# Antibody recognition of a Sphingomonadales attachment protein

A proline, the first of an adjacent pair where a loop ran into a helix, was the landmark of this site on the Sphingomonadales "protein required for attachment to host cells". Nearby strands and loops presented a mixture of aliphatic and charged side chains to the binder, an antibody Fv.

Target sequence: MILPHKTEICVADGRKLLLLVNEGDTKFPDLQVIREEEQELRPDRELSSDRPGRSFQSVGARRSSYEETDFKQLAEDRFAVEVTEILKKRALSGKTDRLVIIAPPATLGEMRKHYHKEVSGRIVGEIAKEATNLPPDAIAAMVAAA

Starting Fv: VH: QVQLQESGPGLVKPSETLSLTCTVSGFTVSGYNWHWVRQAPGKGLEWLGVIGLGGFTSYNTPFTSRLTISVDTSKNQFSLKLSSVTAADTAVYYCARLSSWYLSHWGQGTLVTVSS VL: EIVLTQSPDFQSVTPKEKVTITCRASQSVETRLHWYQQKPDQSPKLLIKHASTLESGIPSRFSGSGSGTDFTLTINSLEAEDAATYYCQQYRSFPLTFGQGTKLEIK

Backbone model:
């Protein structure tokens, strides 16, 4: 997939958005960040590496595990909606002509439910991968290889 | 609190394999990009490589034939193996977590000496 | 590969003075340049991210500026605890690279 001048790339997951624009050309891409958003999905107050809420309080354990899992998924789903709203505003203001979406399957699935028609009409490709932490040149290479 | 701790032998013989493990606490090892960086005595920082989601890896050019980075999700760890070591591989080795294109969390570092 | 060249390599400094450290990239890294502080026998610590954004918990006497190829870390009114080695680092492209370091010592 090629990246002409001014192609936008939306790289997202459940907690991060990285919106890029190619200020270069197809042969020498130059991806610049035009928007970056991040949310705290779960406070990392302690040992979040162990599954929260598998604890020993009968009510607390059940509620804690269920509520934290539910909270994370709801927060990720709301973030996916926020991303689509950002894309919508750019499309409606005439700033976006070509758009590539890079997001893991769960995020991509949620975003697809919420695309405004002006956004979906500008999408030239979707890549179901996690890429929010790759350097810009690696993101460009990923798109080129798709 | 996110904590990263390197572990492994402090002394490795030339031509053998240097093997280090980074134990992650405070986060699951899944969902982030994990880096190894080293620093020879009296020298600057040198990036070795990264492992990320889906097993994606990228290694610094001098190490592409000798370096392997891997993840063990069941132990919440990631590891480094550097084969055919020489005295030039003597360094403090750091594990680190990437956030938004910068290394936000670093381990304490572990000195590995390559000597016969 | 993007080479980062820092200047100076070493500087002996007096408390309360303004200190400026530069980092020049061999090609544009936009704002994908970050600054780290490393005190003796410690791991590196992030100071400045994205060229100019101060990391949480870092004193306001630290600031960063620049974009493209020329970057500056500034310490306004140096404190004795700022004696350390400072590294710039880019994440525009693999491989990640660091500058060679700038060591600050207190007179």
């Amino acid at each position: 997939m090629i990246l002409p001048h001014k192609t936008e790339i939306c790289v997202a997951d459940g907690r991060k958005l990285l919106l890029l624009v190619n200020e270069g050309d197809t042969k020498f891409p130059d991806l610049q960040v035009i928007r970056e958003e991040e949310q705290e999905l779960r406070p990392d107050r302690e040992l979040s590496s162990d599954r929260p809420g598998r604890s020993f309080q009968s009510v607390g354990a059940r509620r804690s595990s269920y509520e934290e899992t539910d909270f994370k998924q709801l927060a990720e789903d709301r973030f996916a909606v926020e991303v689509t709203e950002i894309l919508k505003k750019r499309a409606l203001s005439g700033k976006t002509d070509r758009l590539v979406i890079i997001a893991p399957p769960a995020t991509l699935g949620e975003m697809r439910k919420h695309y405004h028609k002006e956004v979906s009409g500008r999408i030239v490709g979707e890549i179901a991968k996690e890429a929010t932490n790759l350097p810009p040149d690696a993101i460009a290479a990923m798109v080129a290889a798709a | 609190q996110v904590q990263l701790q390197e572990s492994g032998p402090g002394l490795v013989k030339p031509s053998e394999t240097l093997s280090l493990t980074c134990t992650v606490s405070g986060f699951t090892v899944s969902g982030y990009n994990w880096h190894w960086v080293r620093q020879a005595p009296g020298k600057g920082l040198e990036w070795l490589g990264v492992i990320g989601l889906g097993g994606f890896t990228s290694y610094n050019t001098p190490f592409t034939s000798r370096l392997t980075i891997s993840v063990d999700t069941s132990k919440n760890q990631f590891s480094l193996k550097l084969s055919s070591v020489t005295a030039a591989d003597t360094a403090v080795y750091y594990c680190a977590r990437l956030s938004s294109w910068y290394l936000s969390h670093w381990g304490q570092g572990t000195l590995v000496t390559v000597s016969s | 590969e993007i080479v980062l060249t820092q200047s100076p390599d070493f500087q002996s400094v007096t408390p309360k003075e303004k200190v400026t450290i530069t980092c020049r990239a061999s090609q544009s890294v936009e704002t994908r340049l970050h600054w780290y502080q490393q005190k003796p026998d410690q791991s590196p610590k992030l100071l400045i991210k994205h060229a100019s954004t101060l990391e949480s918990g870092i004193p306001s006497r630290f600031s960063g500026s620049g974009s493209g190829t020329d970057f500056t870390l500034t310490i306004n009114s140096l404190e004795a605890e700022d004696a350390a080695t400072y590294y710039c680092q880019q994440y525009r492209s693999f491989p990640l690279t660091f500058g060679q370091g700038t060591k600050l010592e207190i007179k």

Every structure and every effect on binding described here came from calculation rather than experiment. Each step was built on the current lead, initially the starting Fv, and compared with it. Residues are numbered sequentially along each chain, not by an antibody convention, and those of the binder are marked heavy-chain or light-chain.

## Step 1: light-chain Y91K

Light-chain Tyr91, in CDR-L3, lay against target Pro135 and hydrogen-bonded to the backbone of target Asn133. Lysine in its place was predicted to weaken binding greatly, and the change was dropped. No reliable binding mode emerged. An aromatic face suits a proline ring, and a flexible, charged chain was probably a poor substitute.

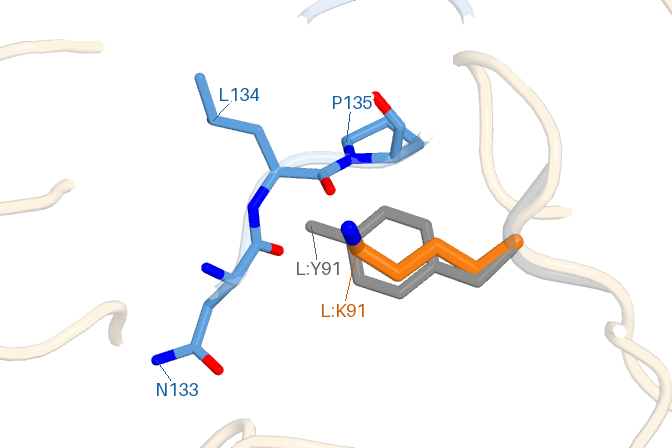
Light-chain Y91K beside target Asn133, Leu134 and Pro135, with the old side chain gray, the new one orange and target residues blue. These views use one predicted model apiece and draw its polar contacts as dashes; some don't hold up in repeat predictions, and the text doesn't count them.

## Step 2: heavy-chain L53R and L98Y

Heavy-chain Leu53 in CDR-H2, which touched target Glu130, became arginine, while heavy-chain Leu98 in CDR-H3, which touched target Asn133, became tyrosine. By the model, this variant was less likely to bind, and it was set aside. Arginine might have paired with the glutamate, but the complex was too uncertain to show this, and neither change could be blamed separately.

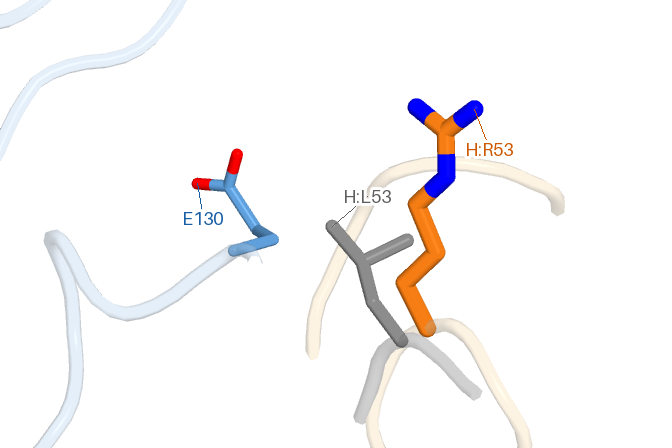
Heavy-chain L53R with target Glu130.

## Step 3: light-chain S93Y

Tyrosine replaced light-chain Ser93, a CDR-L3 residue that sat against target Asp137 and hydrogen-bonded to it. The change was expected to hurt badly and was not kept. The Fv could not be placed with confidence. Although both residues carry a hydroxyl, tyrosine holds it much farther from the backbone, perhaps too far for so close a partner.

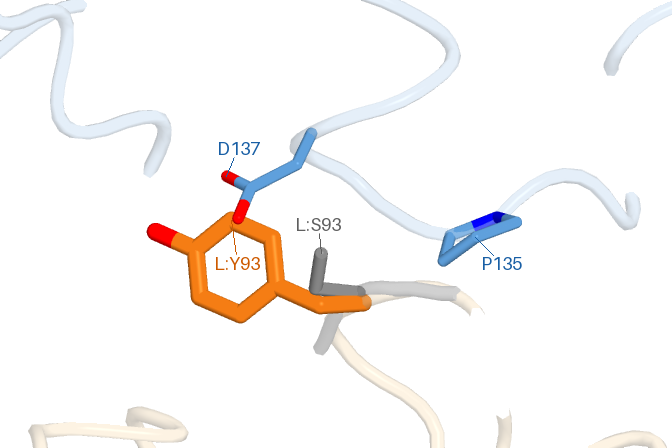
Light-chain S93Y with target Pro135 and Asp137.

## Step 4: heavy-chain G31F

Heavy-chain Gly31 in CDR-H1 only grazed target Arg15. With phenylalanine there, the Fv was predicted to bind more weakly, so the current lead stood. The new contacts were unresolved, but the loop may have needed glycine's small size or backbone freedom.

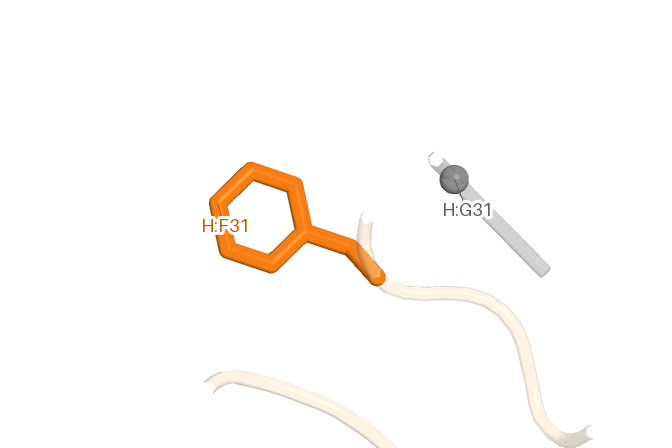
Heavy-chain G31F, with no target residue near enough to be drawn.

## Step 5: heavy-chain S99L

Heavy-chain Ser99 in CDR-H3, in marginal contact with target Lys16, was changed to leucine. The model rated the variant far less likely to bind, and serine stayed. No dependable complex was obtained, and so faint an original contact did not explain so large a penalty.

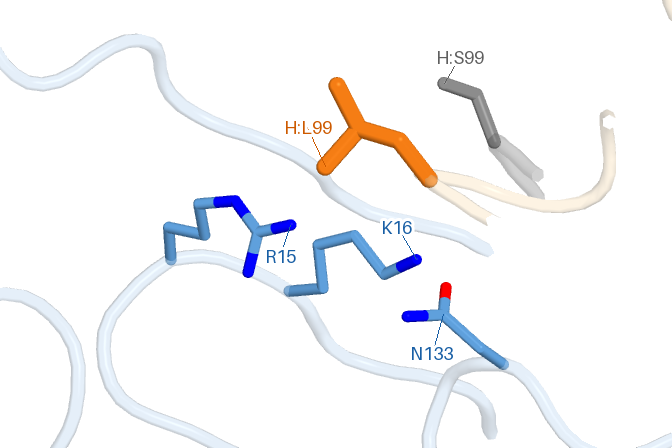
Heavy-chain S99L near target Arg15, Lys16 and Asn133.

## Step 6: heavy-chain F56I

The ring of heavy-chain Phe56 in CDR-H2 rested on target Leu134. Exchanging it for isoleucine was predicted to weaken binding sharply, and the ring was retained. The variant's position on the target was uncertain. Hydrophobicity alone seemed insufficient, possibly because a shorter, branched side chain could not cover the leucine as a flat ring did.

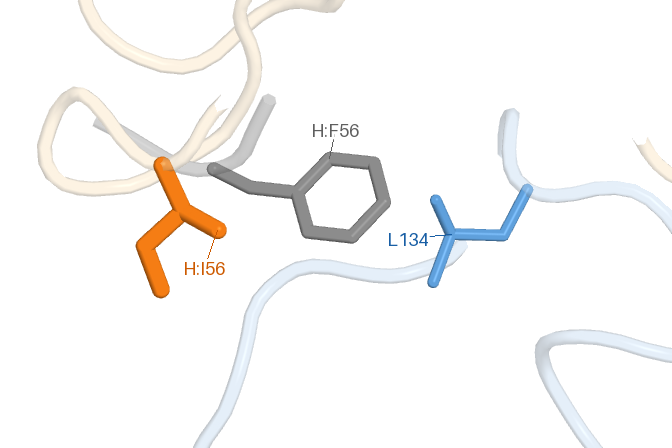
Heavy-chain F56I with target Leu134.

## Step 7: heavy-chain S100T

Threonine added a methyl group to heavy-chain Ser100, which brushed target Lys16 and Glu38 from CDR-H3. This was expected to hurt, and the current lead was unchanged. Without a trustworthy structure, limited room in the loop was only a plausible explanation.

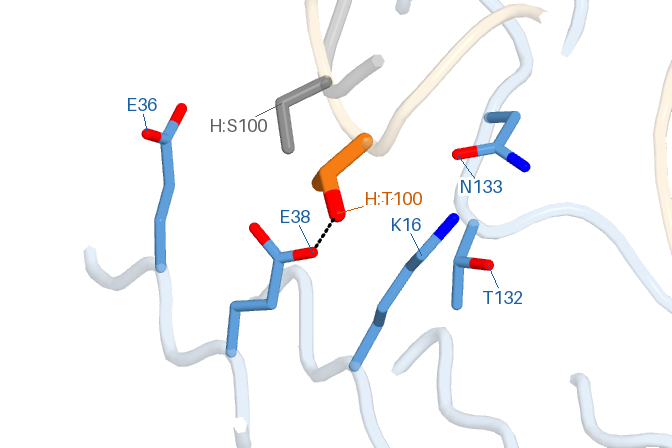
Heavy-chain S100T among target Lys16, Glu36, Glu38, Thr132 and Asn133.

## Step 8: heavy-chain S100K and light-chain Y91E

Lysine replaced heavy-chain Ser100, near target Lys16 and Glu38, and glutamate replaced light-chain Tyr91, the partner of target Asn133 and Pro135. The resulting Fv was predicted to bind much more weakly and was discarded. It found no well-defined orientation. Both positions had already resisted substitution, so added bulk in CDR-H3 and loss of the ring could each have contributed.

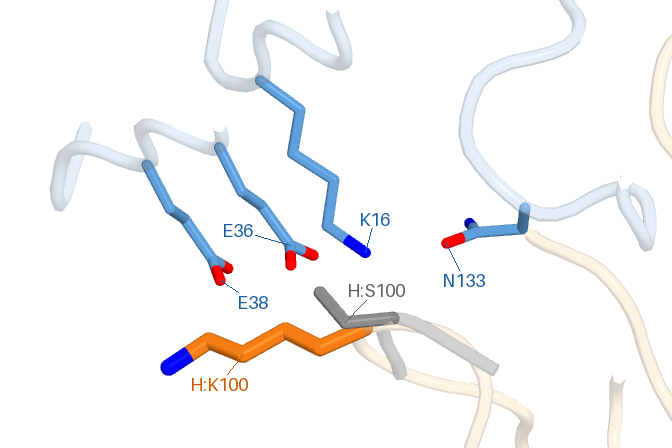
Heavy-chain S100K with target Lys16, Glu36, Glu38 and Asn133.

## Step 9: heavy-chain L53I and light-chain R32I

Heavy-chain Leu53 touched target Glu130, and light-chain Arg32 in CDR-L1 leaned on target Val33. Both became isoleucine. The pair was predicted to strengthen binding, and this variant became the current lead.

The Fv shifted on the target. Heavy-chain Ile53 stayed on target Glu130, while light-chain Ile32 met target Pro136, a suitable nonpolar partner. Heavy-chain Arg97 gained a salt bridge to target Glu38, and heavy-chain Tyr32 and Ser99 gained hydrogen bonds, although light-chain Arg92 lost its salt bridge to target Asp30. The benefit may have come from this reseating and could not be assigned to either change alone.

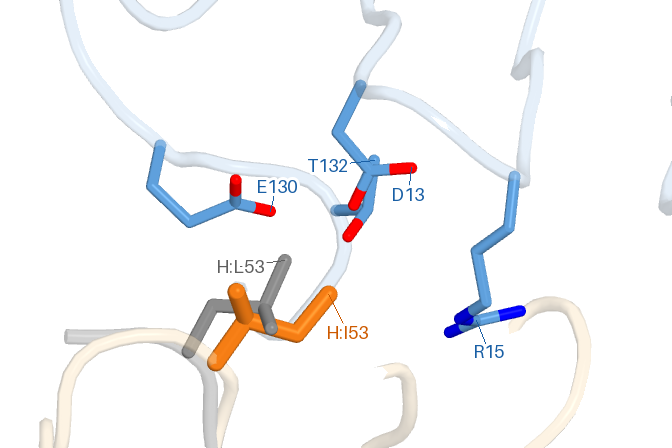
Heavy-chain L53I with target Asp13, Arg15, Glu130 and Thr132.

## Step 10: heavy-chain Y32W and light-chain E30S

Tryptophan replaced heavy-chain Tyr32 in CDR-H1, which contacted target Arg15 and Leu41 and hydrogen-bonded to the target backbone at Gln39 and Leu41. Serine replaced light-chain Glu30 in CDR-L1, which lay against target Asp30 and near target Asp137. Predicted to bind more tightly, the double variant took over as the current lead.

Heavy-chain Trp32 spread across target Arg15, Glu38 and Gln39, and light-chain Ser30 hydrogen-bonded to target Asp30. Target Glu36 gained a salt bridge with light-chain Lys49, while target Lys16 lost hydrogen bonds to heavy-chain Ser99 and Ser100. A broader ring and relief of repulsion between acids were both plausible causes, which this step did not separate.

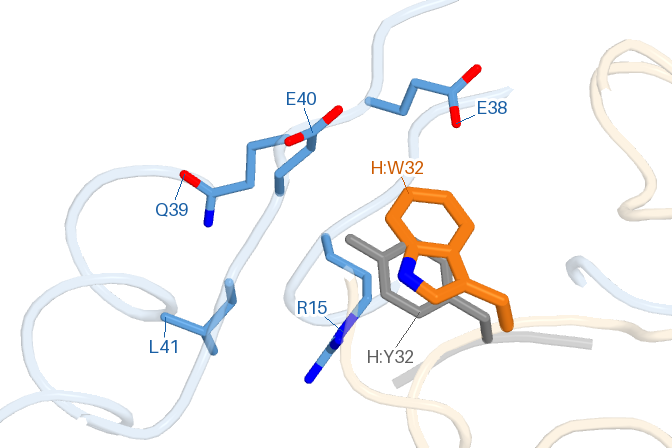
Heavy-chain Y32W with target Arg15, Glu38, Gln39, Glu40 and Leu41.

## Step 11: heavy-chain W101A and light-chain S30E

Heavy-chain Trp101 in CDR-H3 lay among target Leu18, Leu20, Val33, Pro135 and Pro136 and hydrogen-bonded to the backbone of target Leu134. It became alanine, while light-chain Ser30, bonded to target Asp30, returned to glutamate. Together the changes were expected to hurt severely, and neither was carried forward. No convincing complex formed in the model. Presumably alanine left the hydrophobic patch uncovered, and glutamate may have restored the repulsion.

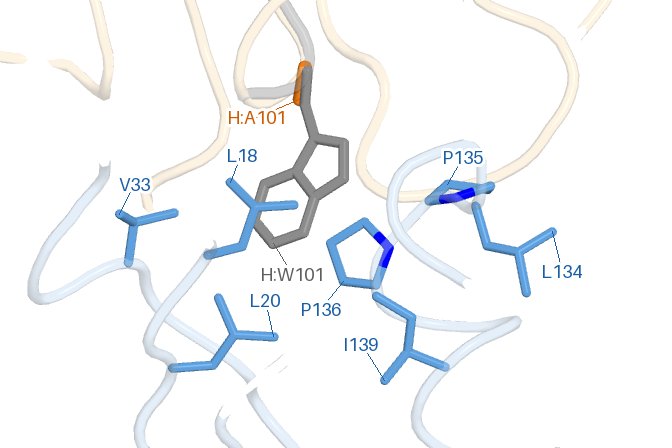
Heavy-chain W101A with target Leu18, Leu20, Val33, Leu134, Pro135, Pro136 and Ile139.

## Step 12: heavy-chain W101K

Here heavy-chain Trp101 alone was changed, bringing lysine to the same patch of target leucines, valine and prolines. Predicted binding was far weaker, and the current lead remained. The Fv moved, and heavy-chain Lys101 reached only target Pro135 and Pro136, without the backbone hydrogen bond. Its slender, charged chain apparently could not replace an indole that spanned strands and loop.

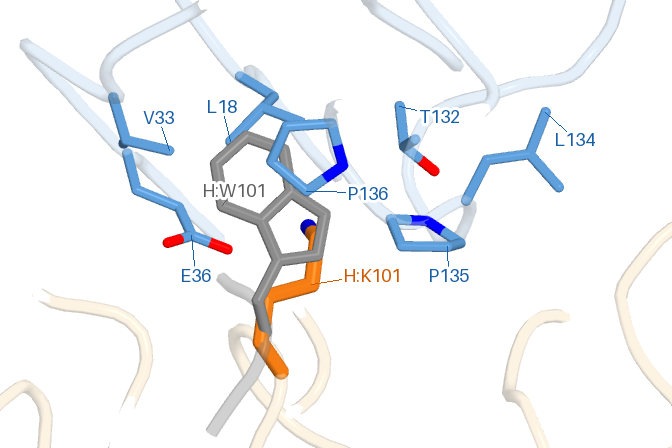
Heavy-chain W101K with target residues including Leu18, Val33, Leu134, Pro135 and Pro136.

## Step 13: heavy-chain Y102M and light-chain F94M

Heavy-chain Tyr102 in CDR-H3 touched and hydrogen-bonded to target Glu36, and light-chain Phe94 in CDR-L3 flanked target Pro135. Methionine at both positions made the Fv less likely to bind, by the model, so the aromatic residues were kept.

Light-chain Met94 still met the proline, but heavy-chain Met102 had no consistent partner, and salt bridges to target Glu36 and Glu38 disappeared. The contacts pointed toward the missing tyrosine, although neither change was tested alone.

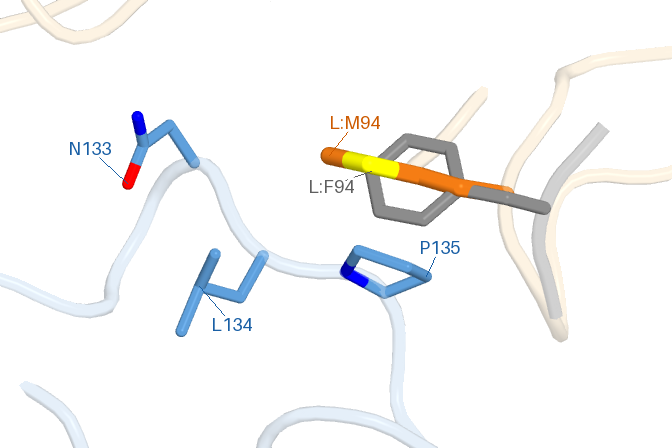
Light-chain F94M with target Asn133, Leu134 and Pro135.

## Step 14: heavy-chain G31W and light-chain Y91T

Heavy-chain Gly31, at the fringe of target Arg15, became tryptophan, and light-chain Tyr91, still against target Pro135, became threonine. The combination was predicted to weaken binding greatly and was abandoned. Its geometry remained uncertain. The result agreed with the earlier apparent preferences for glycine and an aromatic ring, without showing which mattered more.

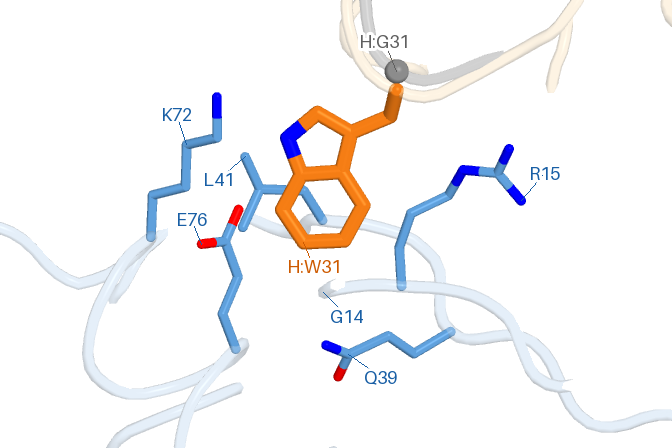
Heavy-chain G31W with target Gly14, Arg15, Gln39, Leu41, Lys72 and Glu76.

## Step 15: light-chain R92Y

Light-chain Arg92 in CDR-L3 held target Asp137 through a salt bridge and a hydrogen bond between their backbones, and also bonded to the backbone of target Pro29. With tyrosine instead, the Fv was predicted to bind much more tightly and became the current lead.

Light-chain Tyr92 kept the backbone link, lay across target Pro136 and Asp137, and hydrogen-bonded to the backbone of target Leu31. Farther away, heavy-chain Asn33 and the backbone of heavy-chain Ile53 gained hydrogen bonds to target Asn133. Covering the proline with a ring was probably worth more than the salt bridge, since charged groups pay heavily to shed water.

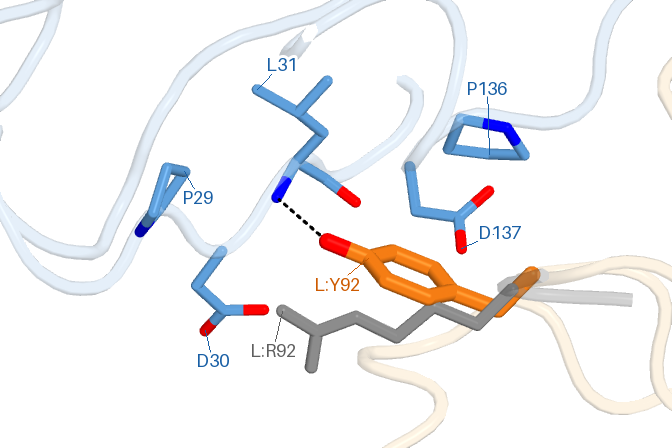
Light-chain R92Y with target Pro29, Asp30, Leu31, Pro136 and Asp137.

## Step 16: heavy-chain L98Q

Heavy-chain Leu98 now made only glancing contact with target Lys16 and Glu38. Glutamine in its place was expected to help, and the change was kept. Heavy-chain Gln98 itself scarcely reached target Thr132, so its direct contacts did not explain the gain. The backbone of heavy-chain Gly31 acquired a hydrogen bond to target Lys16, and heavy-chain Ile53 settled against target Asn133, suggesting an indirect adjustment of the loops.

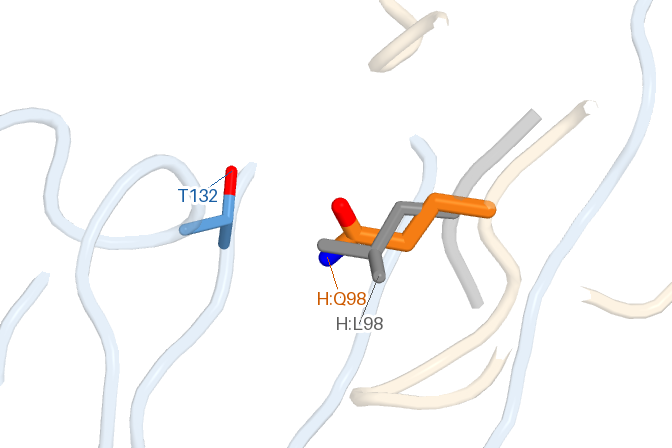
Heavy-chain L98Q with target Thr132.

## The combined changes

The best design carried heavy-chain Y32W, L53I and L98Q with light-chain E30S, R32I and R92Y. By the model, it was far more likely to bind than the starting Fv, and its interface was predicted with confidence.

Final Fv: VH: QVQLQESGPGLVKPSETLSLTCTVSGFTVSGWNWHWVRQAPGKGLEWLGVIGIGGFTSYNTPFTSRLTISVDTSKNQFSLKLSSVTAADTAVYYCARQSSWYLSHWGQGTLVTVSS VL: EIVLTQSPDFQSVTPKEKVTITCRASQSVSTILHWYQQKPDQSPKLLIKHASTLESGIPSRFSGSGSGTDFTLTINSLEAEDAATYYCQQYYSFPLTFGQGTKLEIK

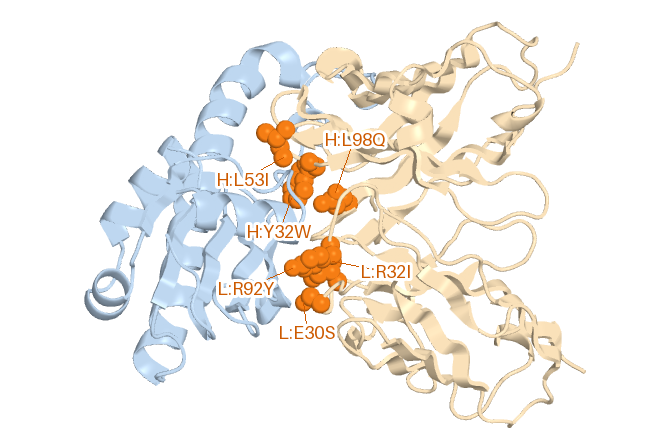
The whole final complex, with the target pale blue, the binder pale orange and side chains that differ from the start as orange spheres.

## What the predictions favored

The predictions favored aromatic cover for the target's proline pair and the adjoining aliphatic patch. Heavy-chain Trp101 spanned that patch and bonded to the backbone of target Leu134. Light-chain Tyr91 and Phe94 met target Pro135, light-chain Tyr92 and Ile32 met target Pro136, and heavy-chain Phe56 covered target Leu134. Beyond them, heavy-chain Trp32 lay over target Arg15, and heavy-chain Ile53 against target Glu130.

Around this core, the preferred design supplied polar partners for the target's acids: light-chain Ser30 for Asp30, light-chain Ser93 for Asp137, heavy-chain Ser100 and Tyr102 for Glu36, and heavy-chain Arg97 and Ser99 for Glu38. Glutamine was preferred to leucine at heavy-chain position 98.

The predictions argued against replacing the core rings with charged or smaller side chains and, less directly, against placing an acid beside target Asp30. They also disfavored added bulk at heavy-chain positions 31, 99 and 100 and light-chain position 93, where a small residue did not signal room for a larger one.